# Designing a nanobody against the Arm DNA-binding domain protein from *Vibrio*

The target is an Arm DNA-binding domain-containing protein from *Vibrio*; the sequence used may be one domain of it. Domains of this family are best known from phage-type integrases, where they help grip DNA.

Target sequence: MVESKNSKPLTNRAIETLTTKKGVMADVGENRGLRIACGKTGRKTFTYRFRSPENEGKITQIKLGVFPELSLEQARIKLREFNAMRDAGICPKAELDRIEEERRKS

The binder is a nanobody, numbered sequentially along the chain shown.

Starting nanobody: QVQLVESGGGLVQPGGSLRLSCAASGFTLDPYSVNWYRQVPGQGLEWVTSIFVSGTAYYADSVKGRFTVSRDNPKSTVSLQMNSLKPEDTGVYYCMALDLIRTLGAHWGQGTQVTVSS

Predicted complex (target, then binder):
């Protein structure tokens, strides 16, 4: 199911000009679920918003990073991996927790 | 010291093959997505392929069917098999490891030259 209002892909120029008045921008296609918004301080934060394949399908959100420290390209790579997890029935948040646990073991 | 090191570049004739390697030193690749980029003469940096933590791979249209990326987490390496090489594949190939959790978890290699010429 696709319920995006935005029919064109994000661009660096659109993100650079994003203001709090313009609201949340969303990406399309393979990058579905990628969102960016500008906070009151001018800080532009990428998030991934998705329906969890676990926990009764609750809407879940993961903060990806802040533009431009996290580039649009890097945000898209992360998002596509998370979308692939969801398509396989794996909750991205649960997977991040597992990865973090494995780092502590080493 | 943490670094990525690419290897396997060289000179090859059109239609030939090369196998690039990206090896992590000082860290493990397990929690990283690994991405290949190329710097083509006269152009910017171009995304080529990504291999995710799960092992799932994605390819740019220009290389689909010719390139195959794989990962060997025990050896902390990623390989890029490049077949049916064309002159337009010429460039410096970089691997980049991107941390799924941290914003600043990206590591870049120094690049390896691939030249496809008759």
């Amino acid at each position: 199911m696709v319920e995006s209002k935005n029919s064109k892909p994000l661009t660096n120029r659109a993100i650079e000009t994003l203001t709090t008045k313009k609201g949340v921008m969303a990406d399309v296609g393979e990058n579905r679920g990628l969102r960016i918004a500008c906070g009151k301080t001018g800080r532009k934060t990428f998030t991934y918003r998705f329906r969890s394949p676990e926990n009764e399908g609750k809407i879940t959100q993961i903060k990806l990073g802040v533009f431009p420290e996290l580039s649009l390209e890097q945000a898209r790579i992360k998002l596509r991996e998370f979308n692939a997890m969801r398509d396989a029935g794996i909750c991205p948040k649960a997977e991040l927790d597992r990865i973090e646990e494995e780092r502590r073991k080493s | 010291q943490v670094q990525l090191v690419e290897s396997g570049g060289g000179l090859v004739q059109p239609g030939g093959s090369l196998r690039l390697s990206c090896a992590a030193s000082g860290f493990t690749l397990d929690p990283y997505s690994v991405n290949w980029y190329r710097q083509v003469p006269g152009q910017g940096l171009e995304w080529v392929t990504s291999i995710f933590v799960s092992g799932t791979a994605y390819y740019a249209d220009s290389v689909k069917g010719r390139f195959t990326v794989s990962r060997d987490n025990p050896k902390s390496t990623v390989s890029l098999q490049m077949n049916s090489l064309k002159p337009e594949d010429t460039g410096v190939y970089y691997c980049m490891a991107l941390d799924l959790i941290r914003t600043l978890g990206a590591h870049w290699g120094q690049g390896t030259q691939v030249t496809v010429s008759s």

The site centres on a target helix carrying Glu73, Ile77, Lys78, Arg80 and Glu81, beside a second helical stretch from Arg98 to Arg103. It mixes greasy patches with many charges. In the starting model, binder Leu98 and Leu100 lie against the first helix, while Ile101 covers target Ile99 and Glu100. Binder Asp99 forms a salt bridge with target Arg103, and its backbone hydrogen-bonds to Lys78. Phe52 sits over Arg80 and Glu81.

Every structure and effect described here was worked out by computer from the modelled interface; nothing was tested in the laboratory.

Each round applies its substitutions to the working design, which changes only when a round improves on it.

## 1. F52K and T103M

The round pairs F52K in CDR2 with T103M in CDR3. Together they are predicted to be strongly damaging, and the working design stays as it is. Phe52 had covered target Arg80 and Glu81, and Thr103 had rested on Glu69; the new model gives no reliable placement for either replacement. A lysine near Arg80 may be repelled by like charge, but the pair was not separated.

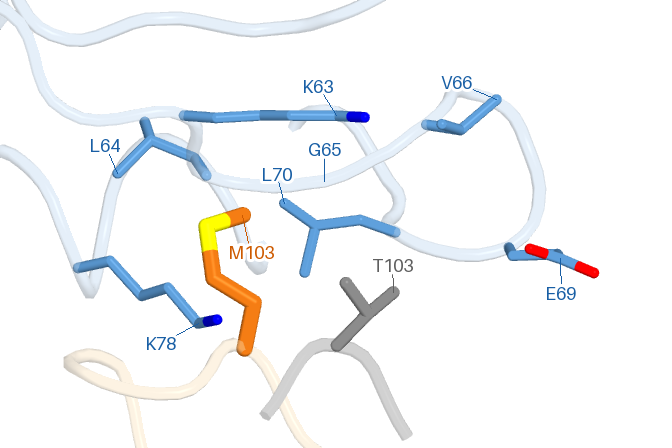
T103M, with the old side chain in gray, the new one in orange and target residues including Lys63, Glu69 and Leu70 in blue, laid onto the earlier design's pose. In every panel, a dashed line is a polar contact in that particular model; the description keeps to bonds found in a majority of the models.

## 2. Y32W, S33Y and Y58M

Two CDR1 substitutions, Y32W and S33Y, join Y58M in CDR2. The set is predicted to be strongly damaging and is dropped. Ser33 had hydrogen-bonded to target Glu81, whereas Tyr32 and Tyr58 made only slight contact with Arg103 and Ala84. The model no longer settles on a dependable binding arrangement. Replacing small Ser33 with bulky tyrosine may crowd the interface.

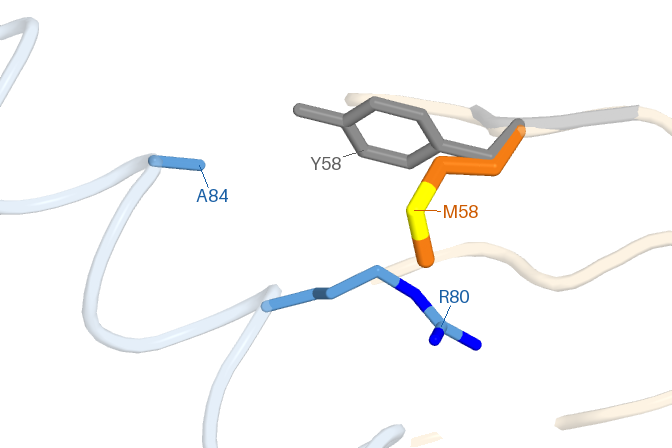
Y58M near target Arg80 and Ala84, laid onto the earlier design's pose.

## 3. P31Y, D99W and I101N

This round combines P31Y in CDR1 with D99W and I101N in CDR3. The combination is predicted to be damaging, so the working design is unchanged. Pro31 had touched target Arg103, Asp99 had paired with that same arginine, and Ile101 had covered Ile99 and Glu100. None of the three new residues is placed with confidence. Tryptophan has no negative charge to offer Arg103, a likely part of the loss.

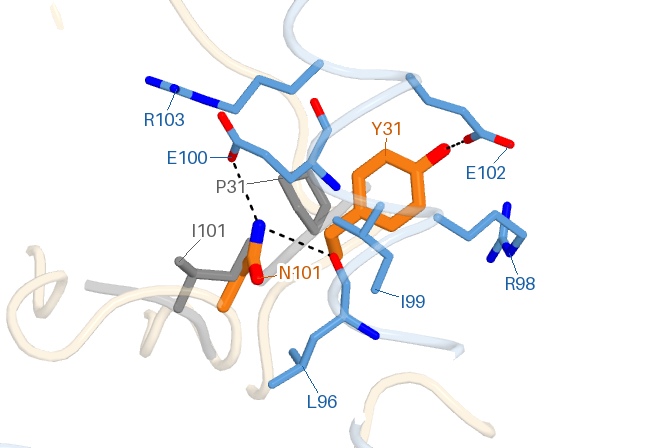
I101N and P31Y, with target residues including Ile99, Glu102 and Arg103.

## 4. F52H, L100I and T103V

Here F52H is tried with L100I and T103V. The trio is predicted to be damaging and is not kept. Before the change, Phe52 lay on target Arg80 and Glu81, Leu100 reached Lys78, Glu81, Phe82 and Leu96, and Thr103 met Glu69. Afterwards the modelled pose is too uncertain to read. These are fairly conservative swaps, and the contacts do not explain which one matters.

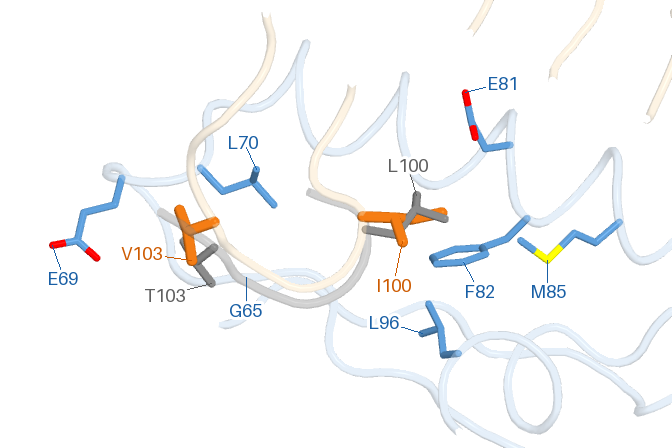
L100I and T103V, with target residues including Glu69, Phe82 and Leu96.

## 5. P31Y, R102P and L104Y

P31Y returns, now with R102P and L104Y in CDR3. The set is predicted to be advantageous, and all three substitutions enter the working design. Tyr31 lies against target Ile99 and hydrogen-bonds to Glu102, where Pro31 had met Arg103. Arg102 had sat near Arg103 with the same charge while its backbone bonded to Lys78; Pro102 gives up that bond and settles on Lys63 and Leu64. Relief of the charge repulsion probably helps. Tyr104 makes no lasting contact, and no substitution can be credited alone.

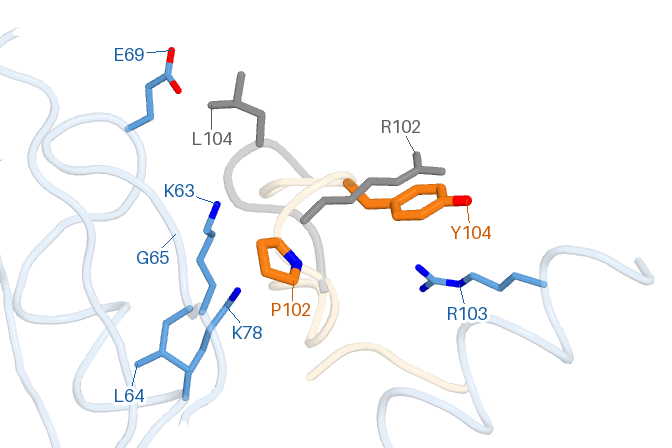
R102P and L104Y, with target residues including Lys63, Leu64 and Arg103.

## 6. S33E, S50V and P102L

S33E, S50V and P102L are introduced together. They are predicted to be strongly damaging, so the working design keeps Ser33, Ser50 and Pro102. The two serines had made only light contact around target Ile77 and Glu81, while Pro102 rested on Lys63 and Leu64. No trustworthy pose emerges. Glutamate at position 33 would bring a negative charge towards Glu81, a plausible source of trouble.

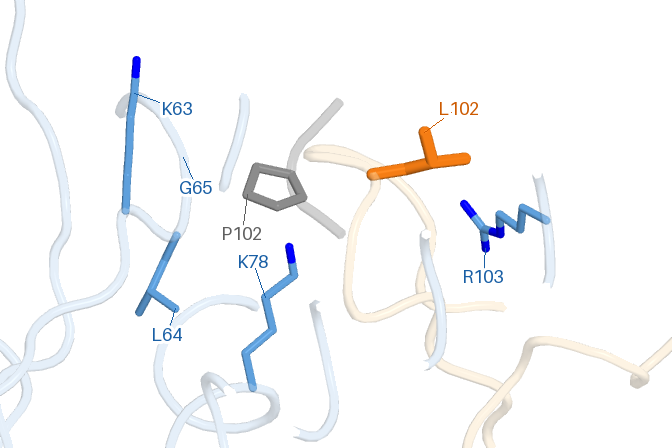
P102L, with target residues including Lys63, Leu64 and Arg103.

## 7. F52G and P102Y

This pair is F52G and P102Y. It is predicted to be tolerated, with essentially no net change, and is not carried forward. Phe52 had covered target Arg80, Glu81 and Ala84; Gly52 merely grazes Glu81. In CDR3, Tyr102 exchanges the Lys63 and Leu64 contacts for a backbone hydrogen bond to Lys78 and packing on Arg103. Binder Met96 also loses its contact with Gln74. The gains at Tyr102 may offset the losses elsewhere.

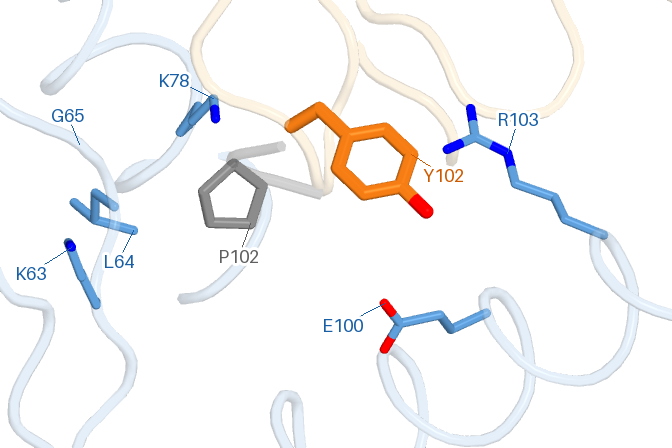
P102Y, with target residues including Lys63, Lys78 and Arg103.

## 8. F52R, Y58W and Y104H

F52R and Y58W alter CDR2, and Y104H alters CDR3. As a group they are predicted to be damaging, and the working design stands. Arg52 still touches target Glu81 and Ala84 but loses the packing on Arg80, perhaps because the two arginines repel. Trp58 only brushes Arg80 and Glu81, where Tyr58 had packed on Arg80. His104 adds just faint contact with Lys78 and Arg103.

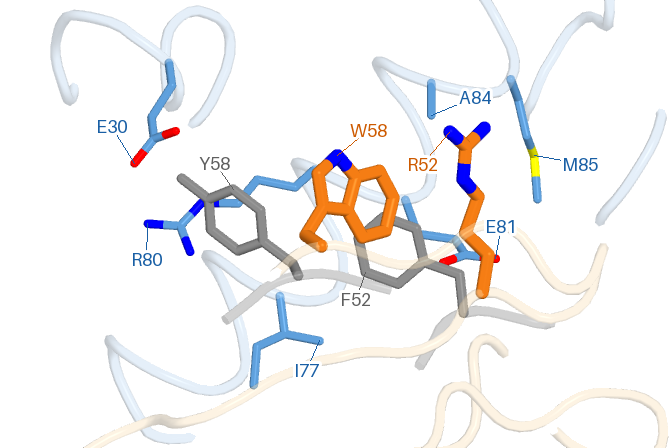
F52R and Y58W, with target residues including Arg80, Glu81 and Ala84.

## 9. L98I, D99N and L100V

Three neighbours in CDR3 change at once: L98I, D99N and L100V. The result is predicted to be strongly damaging, and none is adopted. Leu98 had packed on target Gln74, Ile77 and Lys78, Leu100 had covered Glu81 and Phe82, and Asp99 had held Arg103 through a salt bridge. The model loses its confident pose. Asparagine is neutral and cannot replace that charge pairing, although the two leucine substitutions may contribute too.

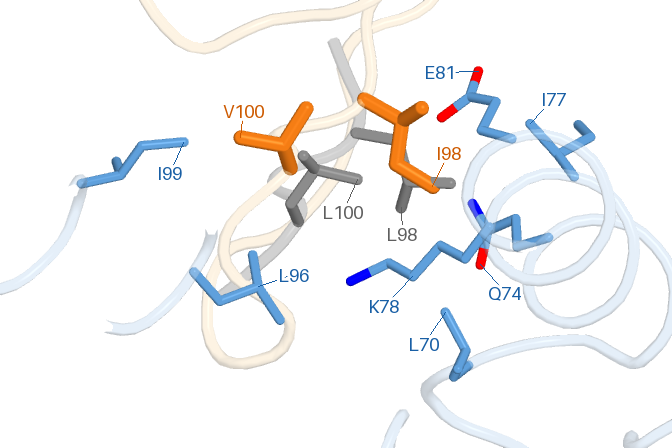
L100V and L98I, with target residues including Gln74, Ile77 and Glu81.

## 10. S50T, F52E and L100E

S50T and F52E in CDR2 are combined with L100E in CDR3. They are predicted to be strongly damaging, and the working design remains in place. Phe52 and Leu100 had both packed against target Glu81, with Phe52 also on Arg80 and Ala84 and Leu100 on Phe82. No firm pose remains. Two new glutamates near Glu81 would probably meet repulsion.

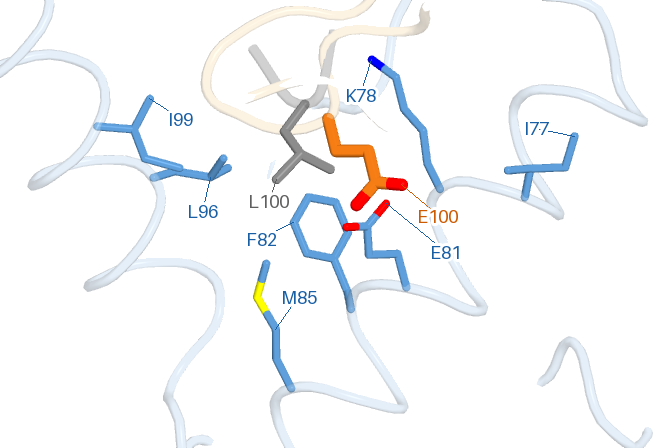
L100E, with target residues including Glu81, Phe82 and Leu96, laid onto the earlier design's pose.

## 11. N35R, S50F and D99E

The substitutions are N35R, S50F and D99E. Their joint effect is predicted to be strongly damaging, so all three are left out. Asn35 had packed on target Ile77, Ser50 had lightly touched the same residue, and Asp99 had paired with Arg103. The modelled complex is no longer well defined. The much larger side chains at positions 35 and 50 may not fit around Ile77; D99E preserves the charge but lengthens the side chain.

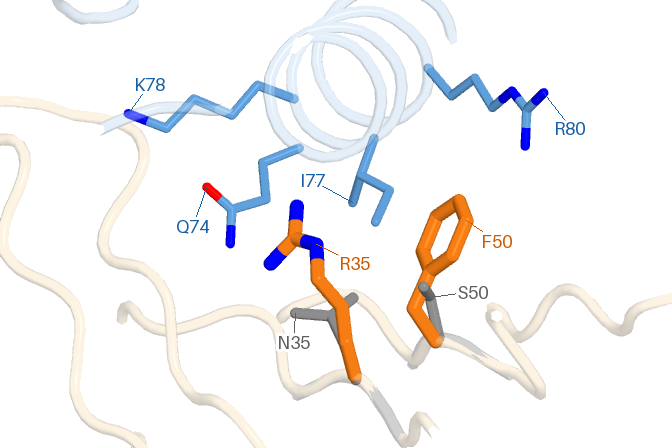
S50F and N35R, with target residues including Ile77, Lys78 and Arg80, laid onto the earlier design's pose.

## 12. I101L and A106P

I101L and A106P both fall in CDR3. Together they are predicted to be highly advantageous, and both join the working design. Leu101 keeps the contacts with target Leu96, Ile99 and Glu100 and adds Arg103. Pro106 packs on Gln74, where Ala106 had made no steady contact, and the backbone of Leu100 gains a hydrogen bond to Lys78. The broader hydrophobic contact of Leu101 is a likely contributor, but the two substitutions were not tested apart.

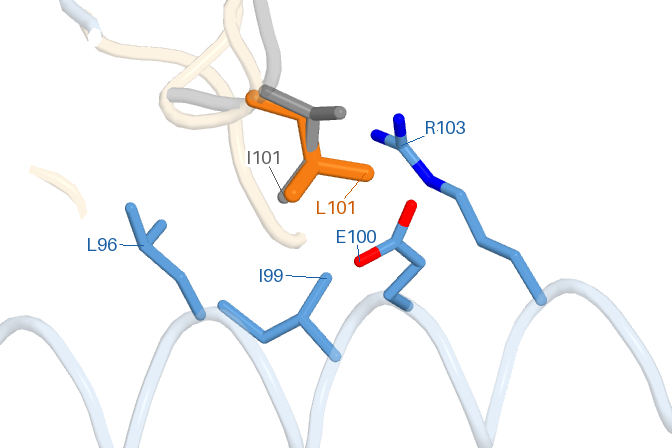
I101L, with target Leu96, Ile99, Glu100 and Arg103.

## 13. Y32M, D99L and L100R

Y32M in CDR1 accompanies D99L and L100R in CDR3. The set is predicted to be strongly damaging, and the working design does not move. Asp99 had supplied the salt bridge to target Arg103; Leu100 had packed on Glu81 and Phe82, with its backbone bonded to Lys78. The new pose cannot be trusted. Leucine at position 99 lacks the charge to pair with Arg103, which may be one cause.

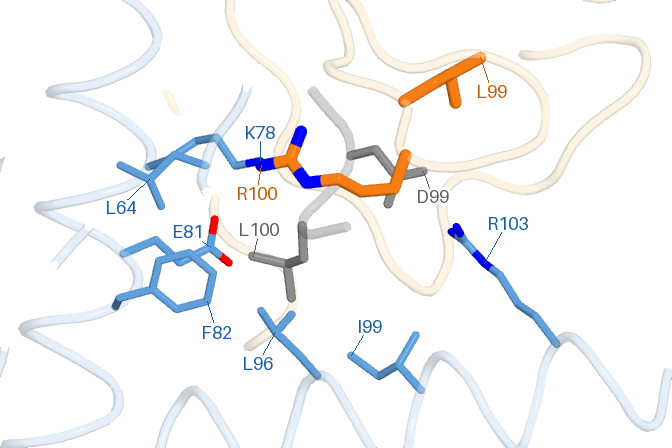
L100R and D99L, with target residues including Lys78, Phe82 and Arg103, laid onto the earlier design's pose.

## 14. Y32G, F52W and L101I

This round brings Y32G, F52W and L101I. Their combined effect is predicted to be strongly damaging, and they are set aside. Trp52 does find target Glu81, Phe82 and Met85, but Ile101 loses all the steady contacts of Leu101, and Gly32 has none. Elsewhere, Tyr31 loses its hydrogen bond to Glu102, Asn35 its contact with Ile77, and Tyr58 its packing on Arg80. One larger aromatic ring apparently cannot compensate for so much lost contact.

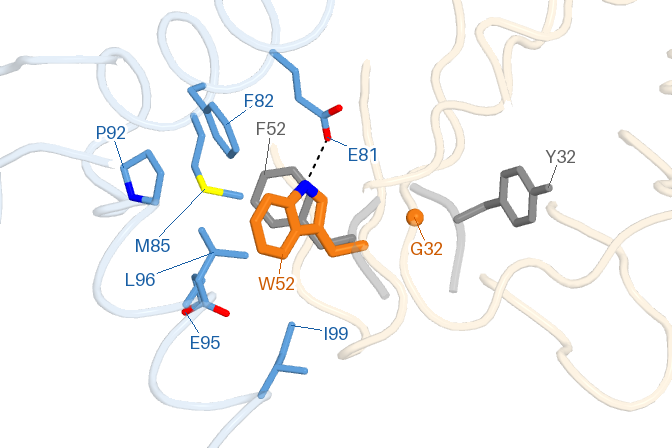
F52W and Y32G, with target residues including Glu81, Phe82 and Met85, the old binder laid onto the new pose.

## 15. S54D, L101P and Y104L

S54D, L101P and Y104L are made together. They are predicted to be strongly damaging, and the working design is retained. Leu101 had packed on target Leu96, Ile99, Glu100 and Arg103, while Ser54 and Tyr104 had only grazed Glu81 and Arg103. The replacements have no dependable placement. Aspartate at position 54 may be repelled by Glu81, though L101P also alters a major contact.

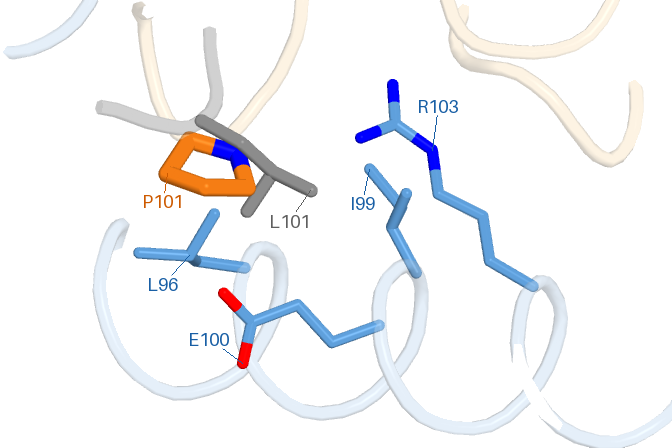
L101P, with target Leu96, Ile99, Glu100 and Arg103.

## 16. M96A and L100D

M96A and L100D are both CDR3 substitutions. The pair is predicted to be strongly damaging and goes no further. Met96 had packed on target Gln74, and Leu100 had covered Glu81 and Phe82 while its backbone bonded to Lys78. The model offers no convincing pose. Aspartate swaps a greasy side chain for a negative one near Glu81, a probable penalty.

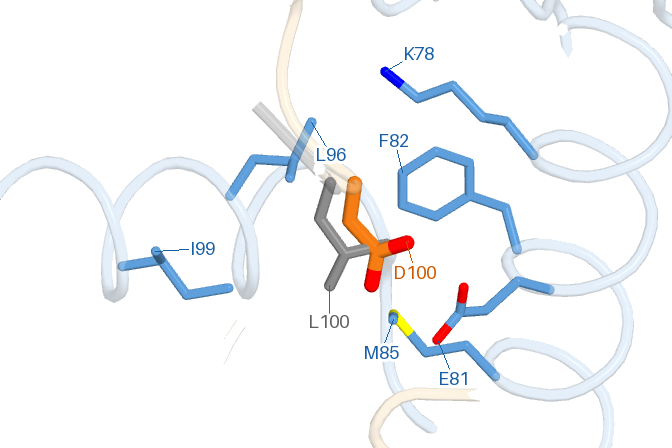
L100D, with target residues including Lys78, Glu81 and Phe82, laid onto the earlier design's pose.

## 17. Y32N, S54L and Y58D

Y32N in CDR1 is joined by S54L and Y58D in CDR2. The trio is predicted to be advantageous, and all three are carried into the working design. Leu54 packs on target Met85 and Ile90, where Ser54 had only brushed Glu81. Asp58 replaces Tyr58's packing on Arg80 with a salt bridge, and Leu100 adds contact with Met85. Asn32 touches Arg103 as lightly as Tyr32 did. Opposite charges at Asp58 and Arg80 plausibly help, but the individual shares are unknown.

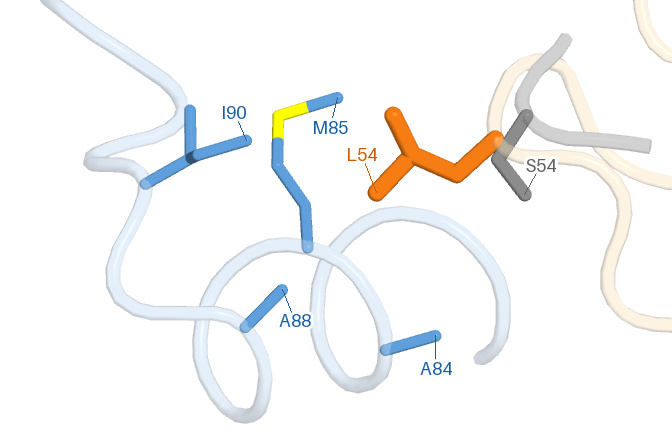
S54L, with target Ala84, Met85, Ala88 and Ile90.

## The resulting design

The working design after round 17 is the best overall, and is predicted to be far better than the start. It carries P31Y, Y32N, S54L, Y58D, I101L, R102P, L104Y and A106P.

Final nanobody: QVQLVESGGGLVQPGGSLRLSCAASGFTLDYNSVNWYRQVPGQGLEWVTSIFVLGTADYADSVKGRFTVSRDNPKSTVSLQMNSLKPEDTGVYYCMALDLLPTYGPHWGQGTQVTVSS

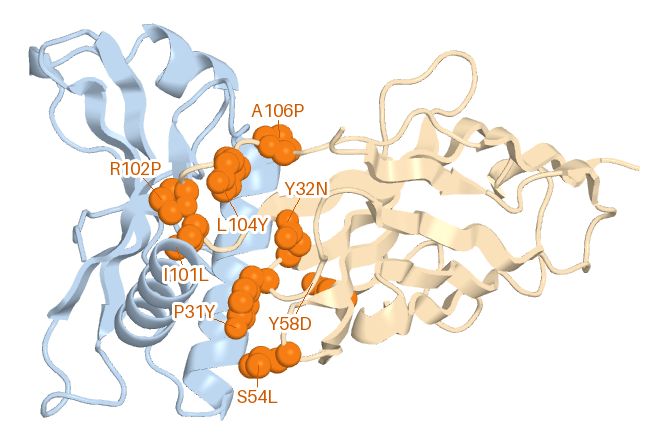
The whole final complex, with the target in pale blue, the binder in pale orange and the side chains that differ from the start as orange spheres.

## What this target wants from a binder

The predictions favor a greasy CDR3 core. Leu98 covers target Gln74, Ile77 and Lys78; Leu100 covers Glu81, Phe82 and Met85; Leu101 spans Leu96 to Arg103. Every replacement tried at Leu98 or Leu100 sits in a damaging set, including similar hydrophobic residues, so keeping leucine is the safer choice. At position 101, leucine belongs to a favorable pair, while asparagine, proline and a return to isoleucine all appear in damaging sets.

Between them, Asp99 should stay: it pairs with target Arg103, and no set that replaces it does well, even with glutamate. Position 102 suits proline; tyrosine is tolerated alongside F52G, whereas leucine appears in a damaging set.

In CDR1, Tyr31 offers contact with Ile99 and a hydrogen bond to Glu102, though it also appeared in one damaging combination. In CDR2, a hydrophobic residue at position 54 can reach Met85 and Ile90, and an acidic one at position 58 can pair with Arg80. Phe52 is worth keeping but not strictly essential, since glycine is tolerated there alongside P102Y.

The main things to avoid are new negative charges facing Glu81, new positive charges beside Arg80 or Arg103, and bulk at Ser33, Asn35 or Ser50. Because the substitutions were always tested in groups, these are cautious readings of predictions, not proven rules.